# Building a Helical Binder on 4-Carboxymuconolactone Decarboxylase

## The surface and the starting design

The surface to be covered belongs to 4-carboxymuconolactone decarboxylase, an enzyme family known from the bacterial breakdown of aromatic compounds. The patch is mostly helical and largely greasy. Tyr75, Phe87 and Phe94 offer broad aromatic faces, while Ala79, Ala90 and Ala91 leave shallow ground where a partner can come close. Polar features interrupt it: Glu72, Asp83 and Asn98, plus Gly86 in a loop.

Target sequence: MIEYPENYLTFQEMFPELIQAHEHAGTLARNVGPIDVKTGHLIQLAACVALRSEGGAHSHARRAIAAGASSEEIYHMIALLVDTVGFSTAAAAFSWMNDIIGTNL

The binder is an 84-residue miniprotein. Its starting version has no confident predicted pose, so its contacts cannot be read at first.

Starting binder sequence: SRRRRRDDDDDDDFEELEELLDAAEDAIRRGASNRELIQLAEAIMKVLDRLQSAGDRLSPDEREAFDEGSERFIELLAALIRPR

The two are predicted to dock like this:
């Protein structure tokens, strides 16, 4: 999967219909079943961690927080993943989440 | 033929791990800030990552120490999860 670069707005301007279709598919998937929006973003966040997708992890973490996820829920997700993805991947995720949550907690 | 000189680097990592885990458990008892707990967690994860990378070079006793250290690290994460 290609991560969106620093010029994401330029990519969106070049390929607006592709971005719209991608976002629409994600919205449909989150809404078709009983898993709520917050939990759906936490699941997608965990998947991005496993793929080592920093941009995806940042995006889904922000959207999980906007849907009501707490920093505690994000740290719990990392704890759940340690045995599944290993310490190297969990350490990267911990750093990425601290970028979003902040070290002043 | 050759002596196991690389074991000295792993011993240093296990000493560092023990010191950091002790510091983390003390910080939890003191009610330290989340900032301090996060910094300790980052340091512990780096040591655990190095030890995990040693893989099959670890003796059975060292693997047991690694597993115990990992459990103690999860308790540090639990402190970040629980309301304080």
């Amino acid at each position: 999967m290609i991560e969106y670069p620093e010029n994401y707005l330029t990519f969106q301007e070049m390929f607006p219909e592709l971005i719209q279709a991608h976002e629409h598919a994600g919205t449909l998937a989150r809404n078709v079943g009983p898993i709520d929006v917050k939990t759906g973003h936490l699941i997608q966040l965990a998947a991005c961690v496993a793929l080592r997708s920093e941009g995806g992890a940042h995006s889904h973490a922000r959207r999980a927080i906007a849907a009501g996820a707490s920093s505690e829920e994000i740290y719990h997700m990392i704890a759940l993943l340690v045995d599944t993805v290993g310490f190297s991947t969990a350490a990267a995720a911990f750093s990425w989440m601290n970028d979003i949550i902040g070290t002043n907690l | 033929s050759r002596r196991r000189r690389r074991d000295d680097d792993d011993d240093d990592d296990f000493e560092e791990l023990e010191e950091l885990l002790d510091a983390a458990e003390d910080a939890i008892r003191r009610g330290a800030s989340n900032r301090e707990l996060i910094q300790l967690a980052e340091a512990i994860m780096k040591v655990l990552d190095r030890l995990q990378s040693a893989g099959d070079r670890l003796s059975p006793d060292e693997r047991e120490a690694f597993d115990e250290g990992s459990e103690r690290f999860i308790e540090l994460l639990a402190a970040l999860i629980r309301p304080r």

Nobody has made or tested any of these binders; structures and effects on binding alike are computed predictions. Each round changes the current lead, and a changed design replaces it only if it is predicted to be better.

## Leu80Met

The first change swaps one greasy side chain for another on the binder's third helix: Leu80Met. It is predicted to be tolerated, with binding about level, and the starting design stays the lead. Neither version has a reliable pose, so no contact explains the result. Leucine and methionine are similar in size and both nonpolar, which may be why little changes.

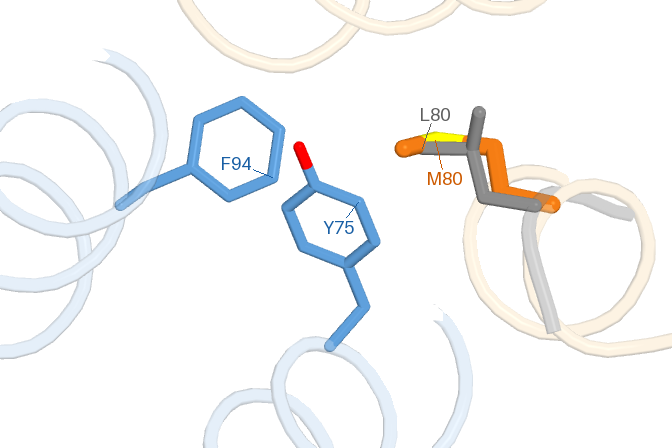
Leu80Met, with the old side chain in gray, the new one in orange and target residues Tyr75 and Phe94 in blue. Throughout, dashed lines are the polar contacts of just the one model drawn; some don't hold up in repeat predictions, and the text doesn't count them.

## Ile38Tyr and Met45Leu

Two changes fall on the binder's second helix: Ile38Tyr, which adds an aromatic ring and a hydroxyl, and Met45Leu, which exchanges a flexible side chain for a branched one. Together they are predicted to impair binding, and the lead is unchanged. Without a dependable pose before or after, the contacts cannot say why, or which change matters more.

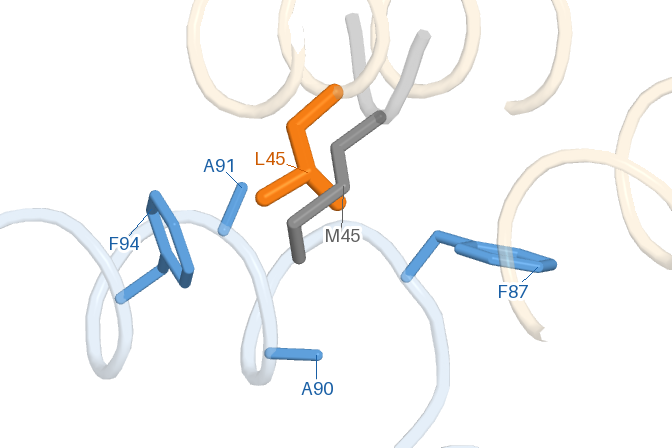
Met45Leu beside target residues Phe87, Ala90, Ala91 and Phe94.

## Leu48Met and Ser70Lys

This round pairs Leu48Met on the second helix with Ser70Lys on the third. The pair is expected to enhance affinity by a large margin and becomes the current lead. The model now places the binder confidently. Met48 rests against the target's Phe87, and Lys70 touches the same ring while forming a salt bridge with Asp83. A positive charge facing a negative one probably helps, though the two changes arrive together and cannot be credited separately.

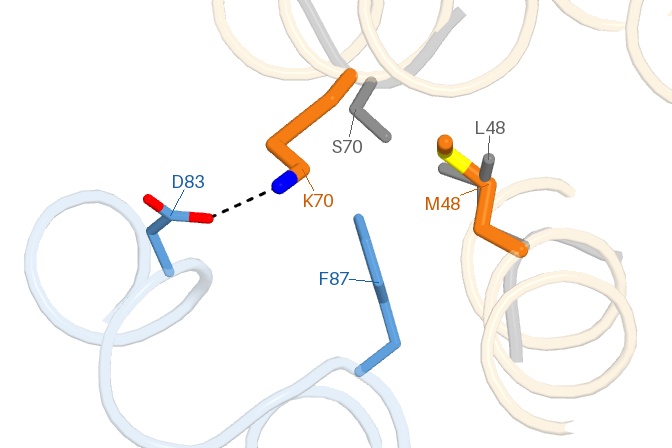
Ser70Lys and Leu48Met near target residues Asp83 and Phe87.

## Ile38Trp and Glu42Tyr

Two large aromatic side chains enter the second helix: Ile38Trp and Glu42Tyr. The prediction is heavily damaging, and the lead stands. In the lead, Ile38 lies against the target's Phe94 and Asn98, and Glu42 also touches Phe94. With both replaced, the confident pose disappears. The added bulk may be too much for this part of the interface, but the pair does not show which ring is at fault.

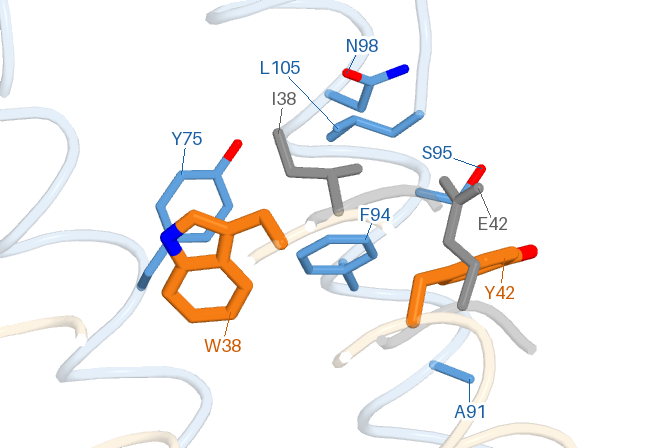
Ile38Trp and Glu42Tyr near target residues Tyr75, Ala91, Phe94, Ser95, Asn98 and Leu105.

## Arg35Lys and Ile38Glu

On the second helix, Arg35Lys keeps a positive charge, while Ile38Glu puts a negative charge where a greasy side chain was. Predicted binding is far weaker, so the lead is kept. Arg35 had a hydrogen bond to the target's Asn104, and Ile38 had its contacts with Phe94 and Asn98; neither set survives in a confident pose. A charged carboxylate is a poor substitute for a nonpolar group against Phe94, which may contribute, but the changes are not separated.

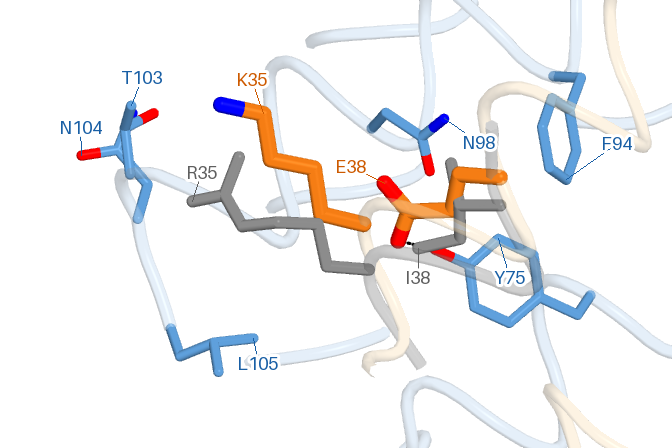
Ile38Glu and Arg35Lys near target residues Tyr75, Phe94, Asn98, Thr103, Asn104 and Leu105.

## Leu77Ile and Leu80Tyr

The third helix takes Leu77Ile, a change of shape, and Leu80Tyr, a change of size and polarity. This pair comes out far behind in the prediction, and the lead remains. Leu77 had been touching the target's Ala79, and Leu80 had bridged Tyr75 and Phe94. The confident pose is lost with both. A larger, more polar side chain at 80 may fit poorly, though Leu77Ile could share the blame.

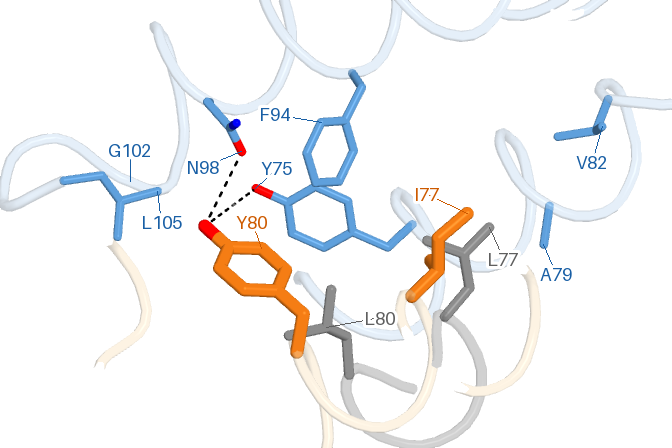
Leu80Tyr and Leu77Ile near target residues Tyr75, Ala79, Val82, Phe94, Asn98, Gly102 and Leu105.

## Glu42Ile and Leu80Ile

Here Glu42Ile makes the second helix greasier, and Leu80Ile reshapes a side chain on the third. The combination is expected to reduce affinity, and the lead holds. Ile42 keeps Phe94 and adds Ser95, but Ile80 keeps only Tyr75 and gives up Phe94. Elsewhere, Ala41 also leaves Phe94, Ile74 leaves Val82, and Gln52 trades its hydrogen bond to the backbone of Phe87 for packing against that residue. New contacts from Ile38 to Tyr75 and Met45 to Ala90 do not make up the difference. The loosened hold on Phe94 is a plausible reason.

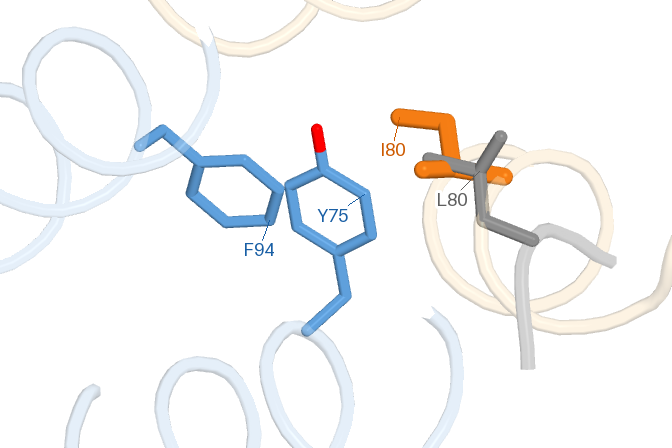
Leu80Ile beside target residues Tyr75 and Phe94.

## Gln52Glu

A single change on the second helix, Gln52Glu, replaces a neutral amide with a charged carboxylate of nearly the same size. It is predicted to improve binding and becomes the current lead. Gln52 already made a side-chain hydrogen bond to the backbone of the target's Phe87. Glu52 keeps it and also packs against Gly86 and Phe87, while Met45 gains Ala90. The negative charge may strengthen the hydrogen bond; since nothing else changes, the gain belongs to this substitution.

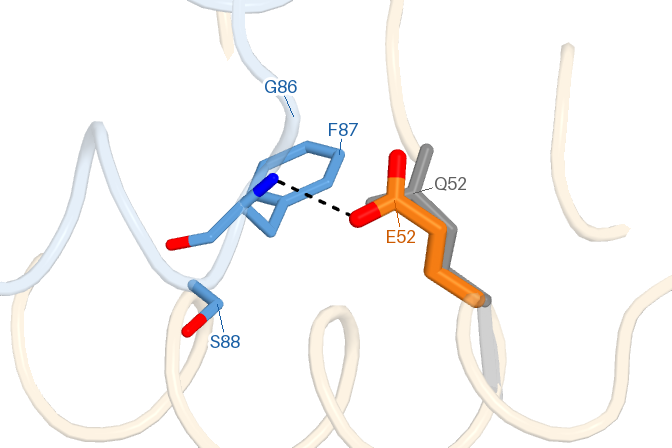
Gln52Glu near target residues Gly86, Phe87 and Ser88.

## Ala41Leu and Asp49Gly

On the second helix, Ala41Leu enlarges a small greasy side chain, and Asp49Gly removes a charged one. The pair is predicted to be advantageous and becomes the new lead. Leu41 still meets the target's Phe94, now with more nonpolar surface to offer, whereas Gly49 retains only faint contact with Phe87 and Ser88, where Asp49 had packed. The larger side chain at 41 is a reasonable explanation, but the round does not isolate it.

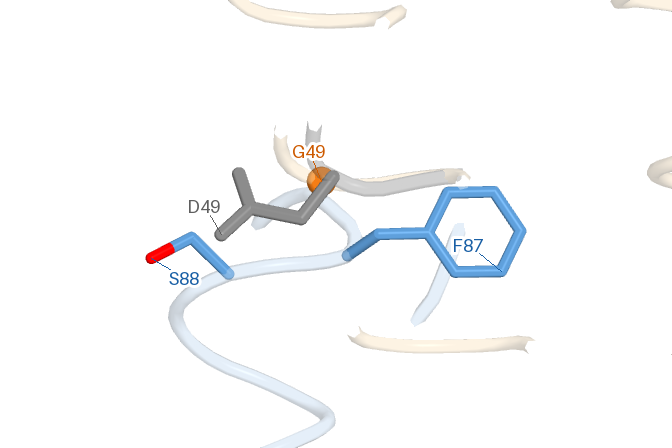
Asp49Gly near target residues Phe87 and Ser88.

## Leu80Phe

Position 80 on the third helix is tried again, with an aromatic ring: Leu80Phe. Predicted binding barely moves, and the lead stays in place. Phe80 keeps Tyr75 but loses Phe94, and Ile74 drops Ala79, while Ile81 gains Glu72. The small losses and the gain may offset one another, with the side chain remaining nonpolar throughout.

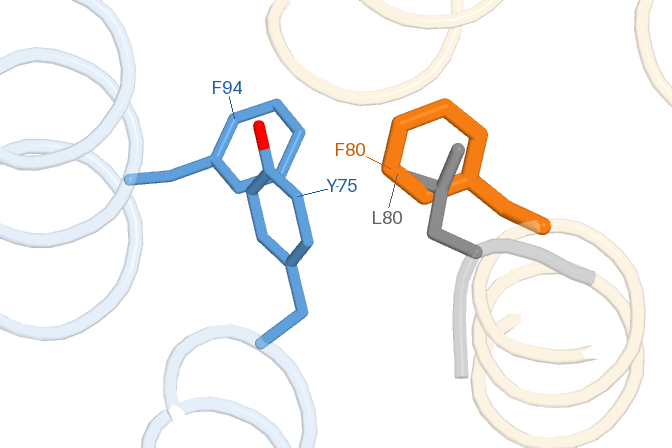
Leu80Phe beside target residues Tyr75 and Phe94.

## Met48Leu and Lys70Ser

This round restores two of the starting residues: Met48Leu on the second helix and Lys70Ser on the third. Affinity is expected to fall, so the lead keeps both Met48 and Lys70. Leu48 and Ser70 still touch the target's Phe87, but the salt bridge to Asp83 is gone, as are Met45's contact with Phe87 and Ile74's with Ala79. Losing the charge pairing likely costs something, although Met48Leu may contribute as well.

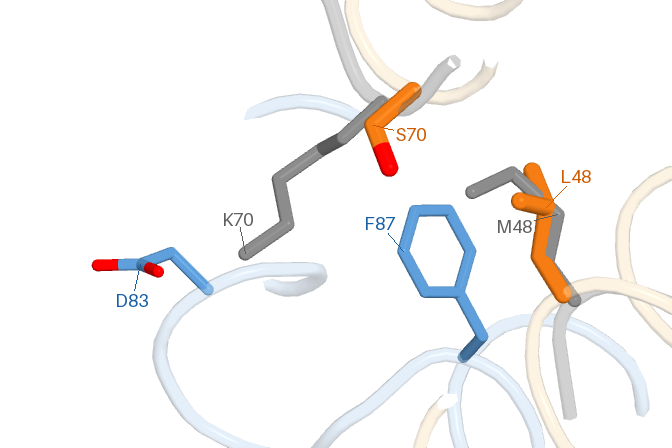
Lys70Ser and Met48Leu near target residues Asp83 and Phe87.

## Leu41Ala and Met48Leu

Two second-helix side chains change: Leu41Ala becomes smaller, and Met48Leu becomes stiffer. Together they are predicted to be strongly damaging, and the lead is retained. Both positions keep their listed partners, Phe94 for Ala41 and Phe87 for Leu48. Around them, Ile38 exchanges Asn98 for Tyr75, Glu42 gains a hydrogen bond to Asn98, Met45 loses Phe87 and Ile74 loses Ala79. Less nonpolar surface at 41 may matter, but these contacts do not fully account for so large a drop.

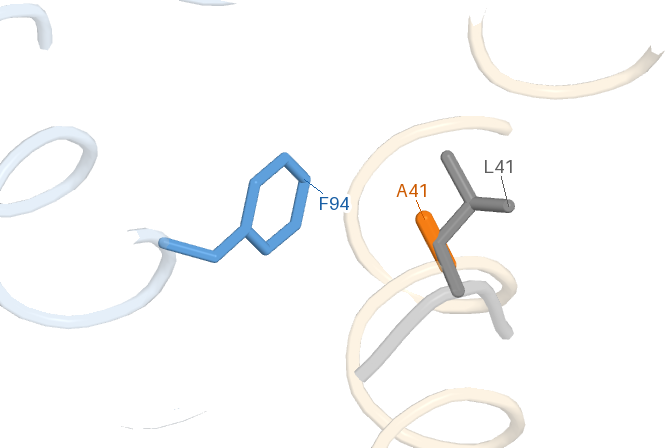
Leu41Ala beside target residue Phe94.

## Glu42Met and Ile81Phe

The changes Glu42Met, on the second helix, and Ile81Phe, on the third, both add greasy bulk. They are predicted to be tolerated, neither helping nor hurting noticeably, so the lead is unchanged. Met42 holds Phe94 and adds Ser95; Phe81 holds Tyr75 and His76 and adds Glu72 and Ala79. Extra contacts alone evidently do not guarantee a better prediction, and these do not reveal why the gain is missing.

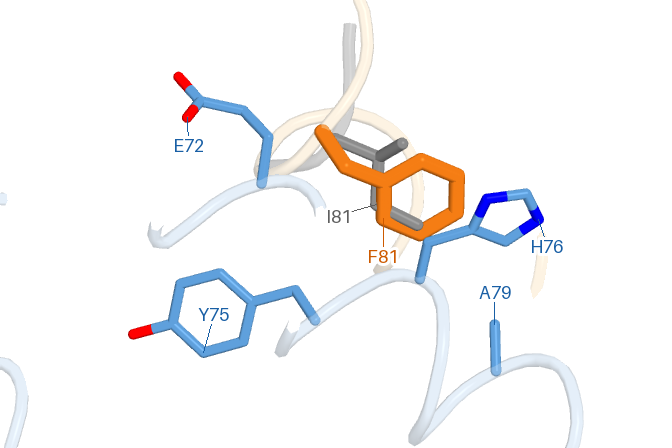
Ile81Phe near target residues Glu72, Tyr75, His76 and Ala79.

## Met45Gly

One change on the second helix, Met45Gly, removes an entire side chain. Predicted binding is far weaker, and the lead keeps its methionine. Met45 packs against four target residues: Phe87, Ala90, Ala91 and Phe94. Gly45 leaves only slight contact with Phe87 and Ala91. Glu42 gains a hydrogen bond to Asn98, while Ile74 loses Ala79. The likely reason is the missing nonpolar side chain; glycine can also make a helix more flexible.

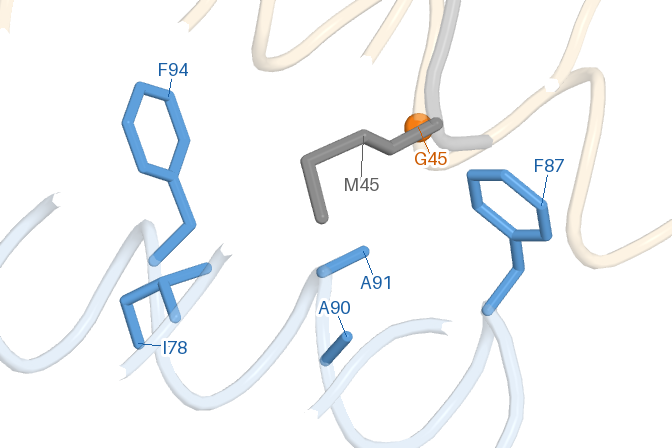
Met45Gly near target residues Ile78, Phe87, Ala90, Ala91 and Phe94.

## Ile38Lys and Phe73Trp

Ile38Lys brings a long, charged side chain to the second helix, and Phe73Trp brings a larger aromatic one to the third. The pair comes out ahead in the prediction and becomes the current lead. Lys38 keeps Phe94 and Asn98 and adds a hydrogen bond to the target's Tyr75. Trp73 keeps Phe87 and reaches Ala79 and Val82. Leu77 also gains Tyr75, while Ile74 loses Ala79. The new hydrogen bond and broader aromatic packing both look useful, but their shares are unknown.

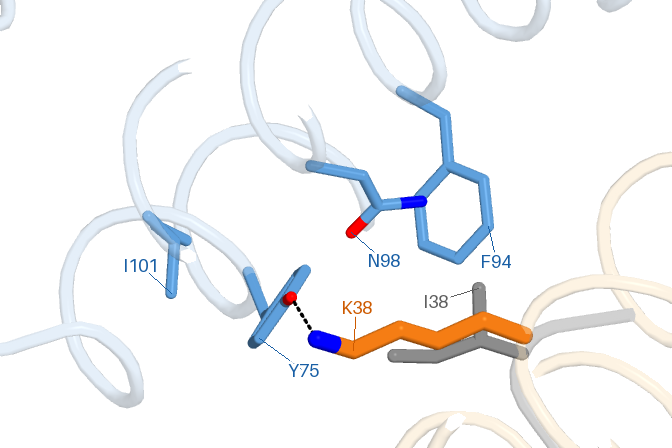
Ile38Lys near target residues Tyr75, Phe94, Asn98 and Ile101.

## Leu77Met

On the third helix, Leu77Met replaces a branched greasy side chain with a flexible one. The prediction calls it neutral, and the lead stands. Met77 keeps Tyr75 and Phe94 but lets go of Ala79. Similar size and nonpolar character probably explain why the change is tolerated.

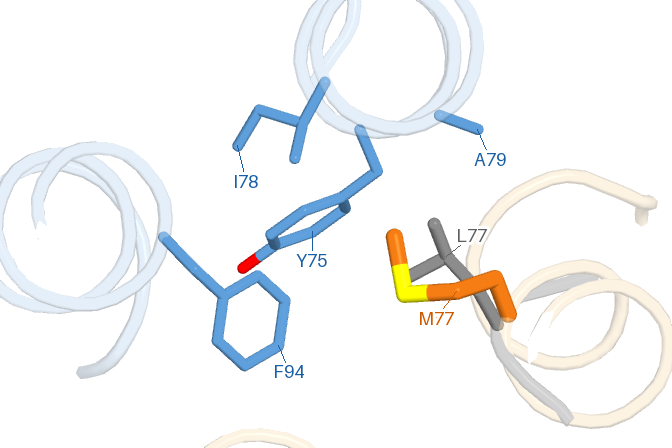
Leu77Met near target residues Tyr75, Ile78, Ala79 and Phe94.

## Ser59Thr and Ile74Leu

Ser59Thr adds a methyl group in a loop, and Ile74Leu reshapes a nonpolar side chain on the third helix. Predicted binding stays about the same, and so does the lead. Residue 59 has no steady target contact in either version. Leu74 gains Ala79, where Ile74 had no steady contact, yet this small addition brings no clear predicted benefit.

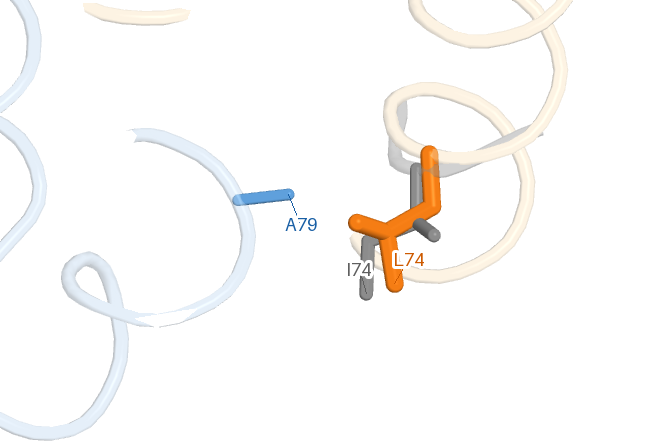
Ile74Leu beside target residue Ala79.

## Glu52Arg and Ile81Leu

Glu52Arg reverses a charge on the second helix, and Ile81Leu makes a modest change of shape on the third. The two are predicted to be severely damaging, so the lead is kept. Glu52 had packed on Gly86 and Phe87 and held the backbone of Phe87 by a hydrogen bond; Ile81 had touched Tyr75 and His76. No confident pose remains. The charge reversal is the more drastic change and a likely cause, but it is not tested alone.

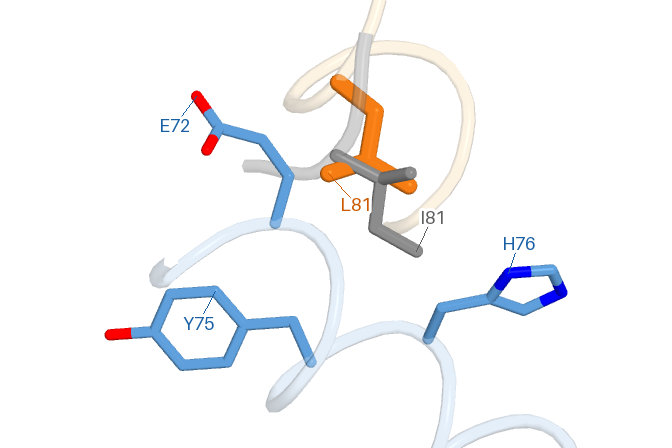
Ile81Leu, laid onto the earlier design's pose, near target residues Glu72, Tyr75 and His76.

## Met45Lys and Glu52Ser

On the second helix, Met45Lys puts a charge in place of a greasy side chain, and Glu52Ser shortens an acidic one to a small hydroxyl. Affinity is expected to drop sharply, and the lead remains. Met45's packing on Phe87, Ala90, Ala91 and Phe94 is no longer confidently modelled, nor are Glu52's contacts with Gly86 and Phe87. A charge set among nonpolar neighbors is a probable problem, with the loss of Glu52 a possible second one.

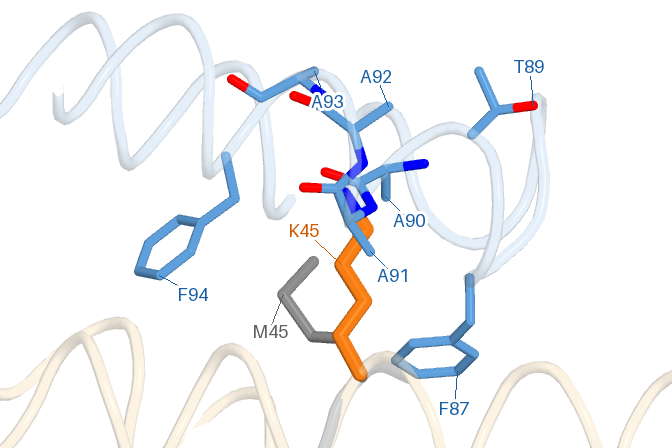
Met45Lys, laid onto the earlier design's pose, near target residues Phe87, Thr89, Ala90, Ala91, Ala92, Ala93 and Phe94.

## The design that leads overall

The best design is the one reached with Ile38Lys and Phe73Trp, which also carries Leu48Met, Ser70Lys, Gln52Glu, Ala41Leu and Asp49Gly. Its predicted binding is far stronger than the starting design's, with a confident modelled interface.

Final binder sequence: SRRRRRDDDDDDDFEELEELLDAAEDAIRRGASNRELKQLLEAIMKVMGRLESAGDRLSPDEREAFDEGKERWIELLAALIRPR

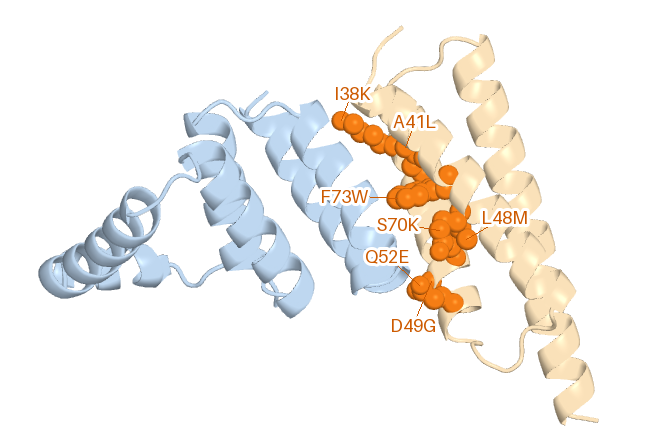
The whole final complex, with the target in pale blue, the binder in pale orange and the side chains that differ from the start as orange spheres.

## What this target wants from a binder

The predictions favor two binder helices that surround Phe87 and Phe94 with nonpolar side chains and place charges only where the target can answer them.

Position 45 is the clearest greasy anchor: methionine reaches Phe87, Ala90, Ala91 and Phe94, and removing its side chain alone is predicted to be very costly. Leucine at 41 and methionine at 48 are also favored, though only in paired changes. On the third helix, Phe66 and Trp73 meet Phe87, while Leu77, Leu80 and Ile81 cover the Tyr75 side. This edge is more forgiving: methionine at 77 and phenylalanine at 80 are each tolerated alone, and phenylalanine at 81 is tolerated alongside methionine at 42.

For polar contacts, glutamate at 52 has the firmest support, improving on glutamine by itself. Lysine at 70 suits Asp83, and lysine at 38 can reach Tyr75 while keeping Phe94 and Asn98, but both come from paired changes.

The predictions advise against glycine at 45, and they give reason for caution about a charge there, arginine or serine at 52, glutamate or tryptophan at 38, and tyrosine at 42 or 80. Those cautions rest on pairs, so each deserves a test on its own.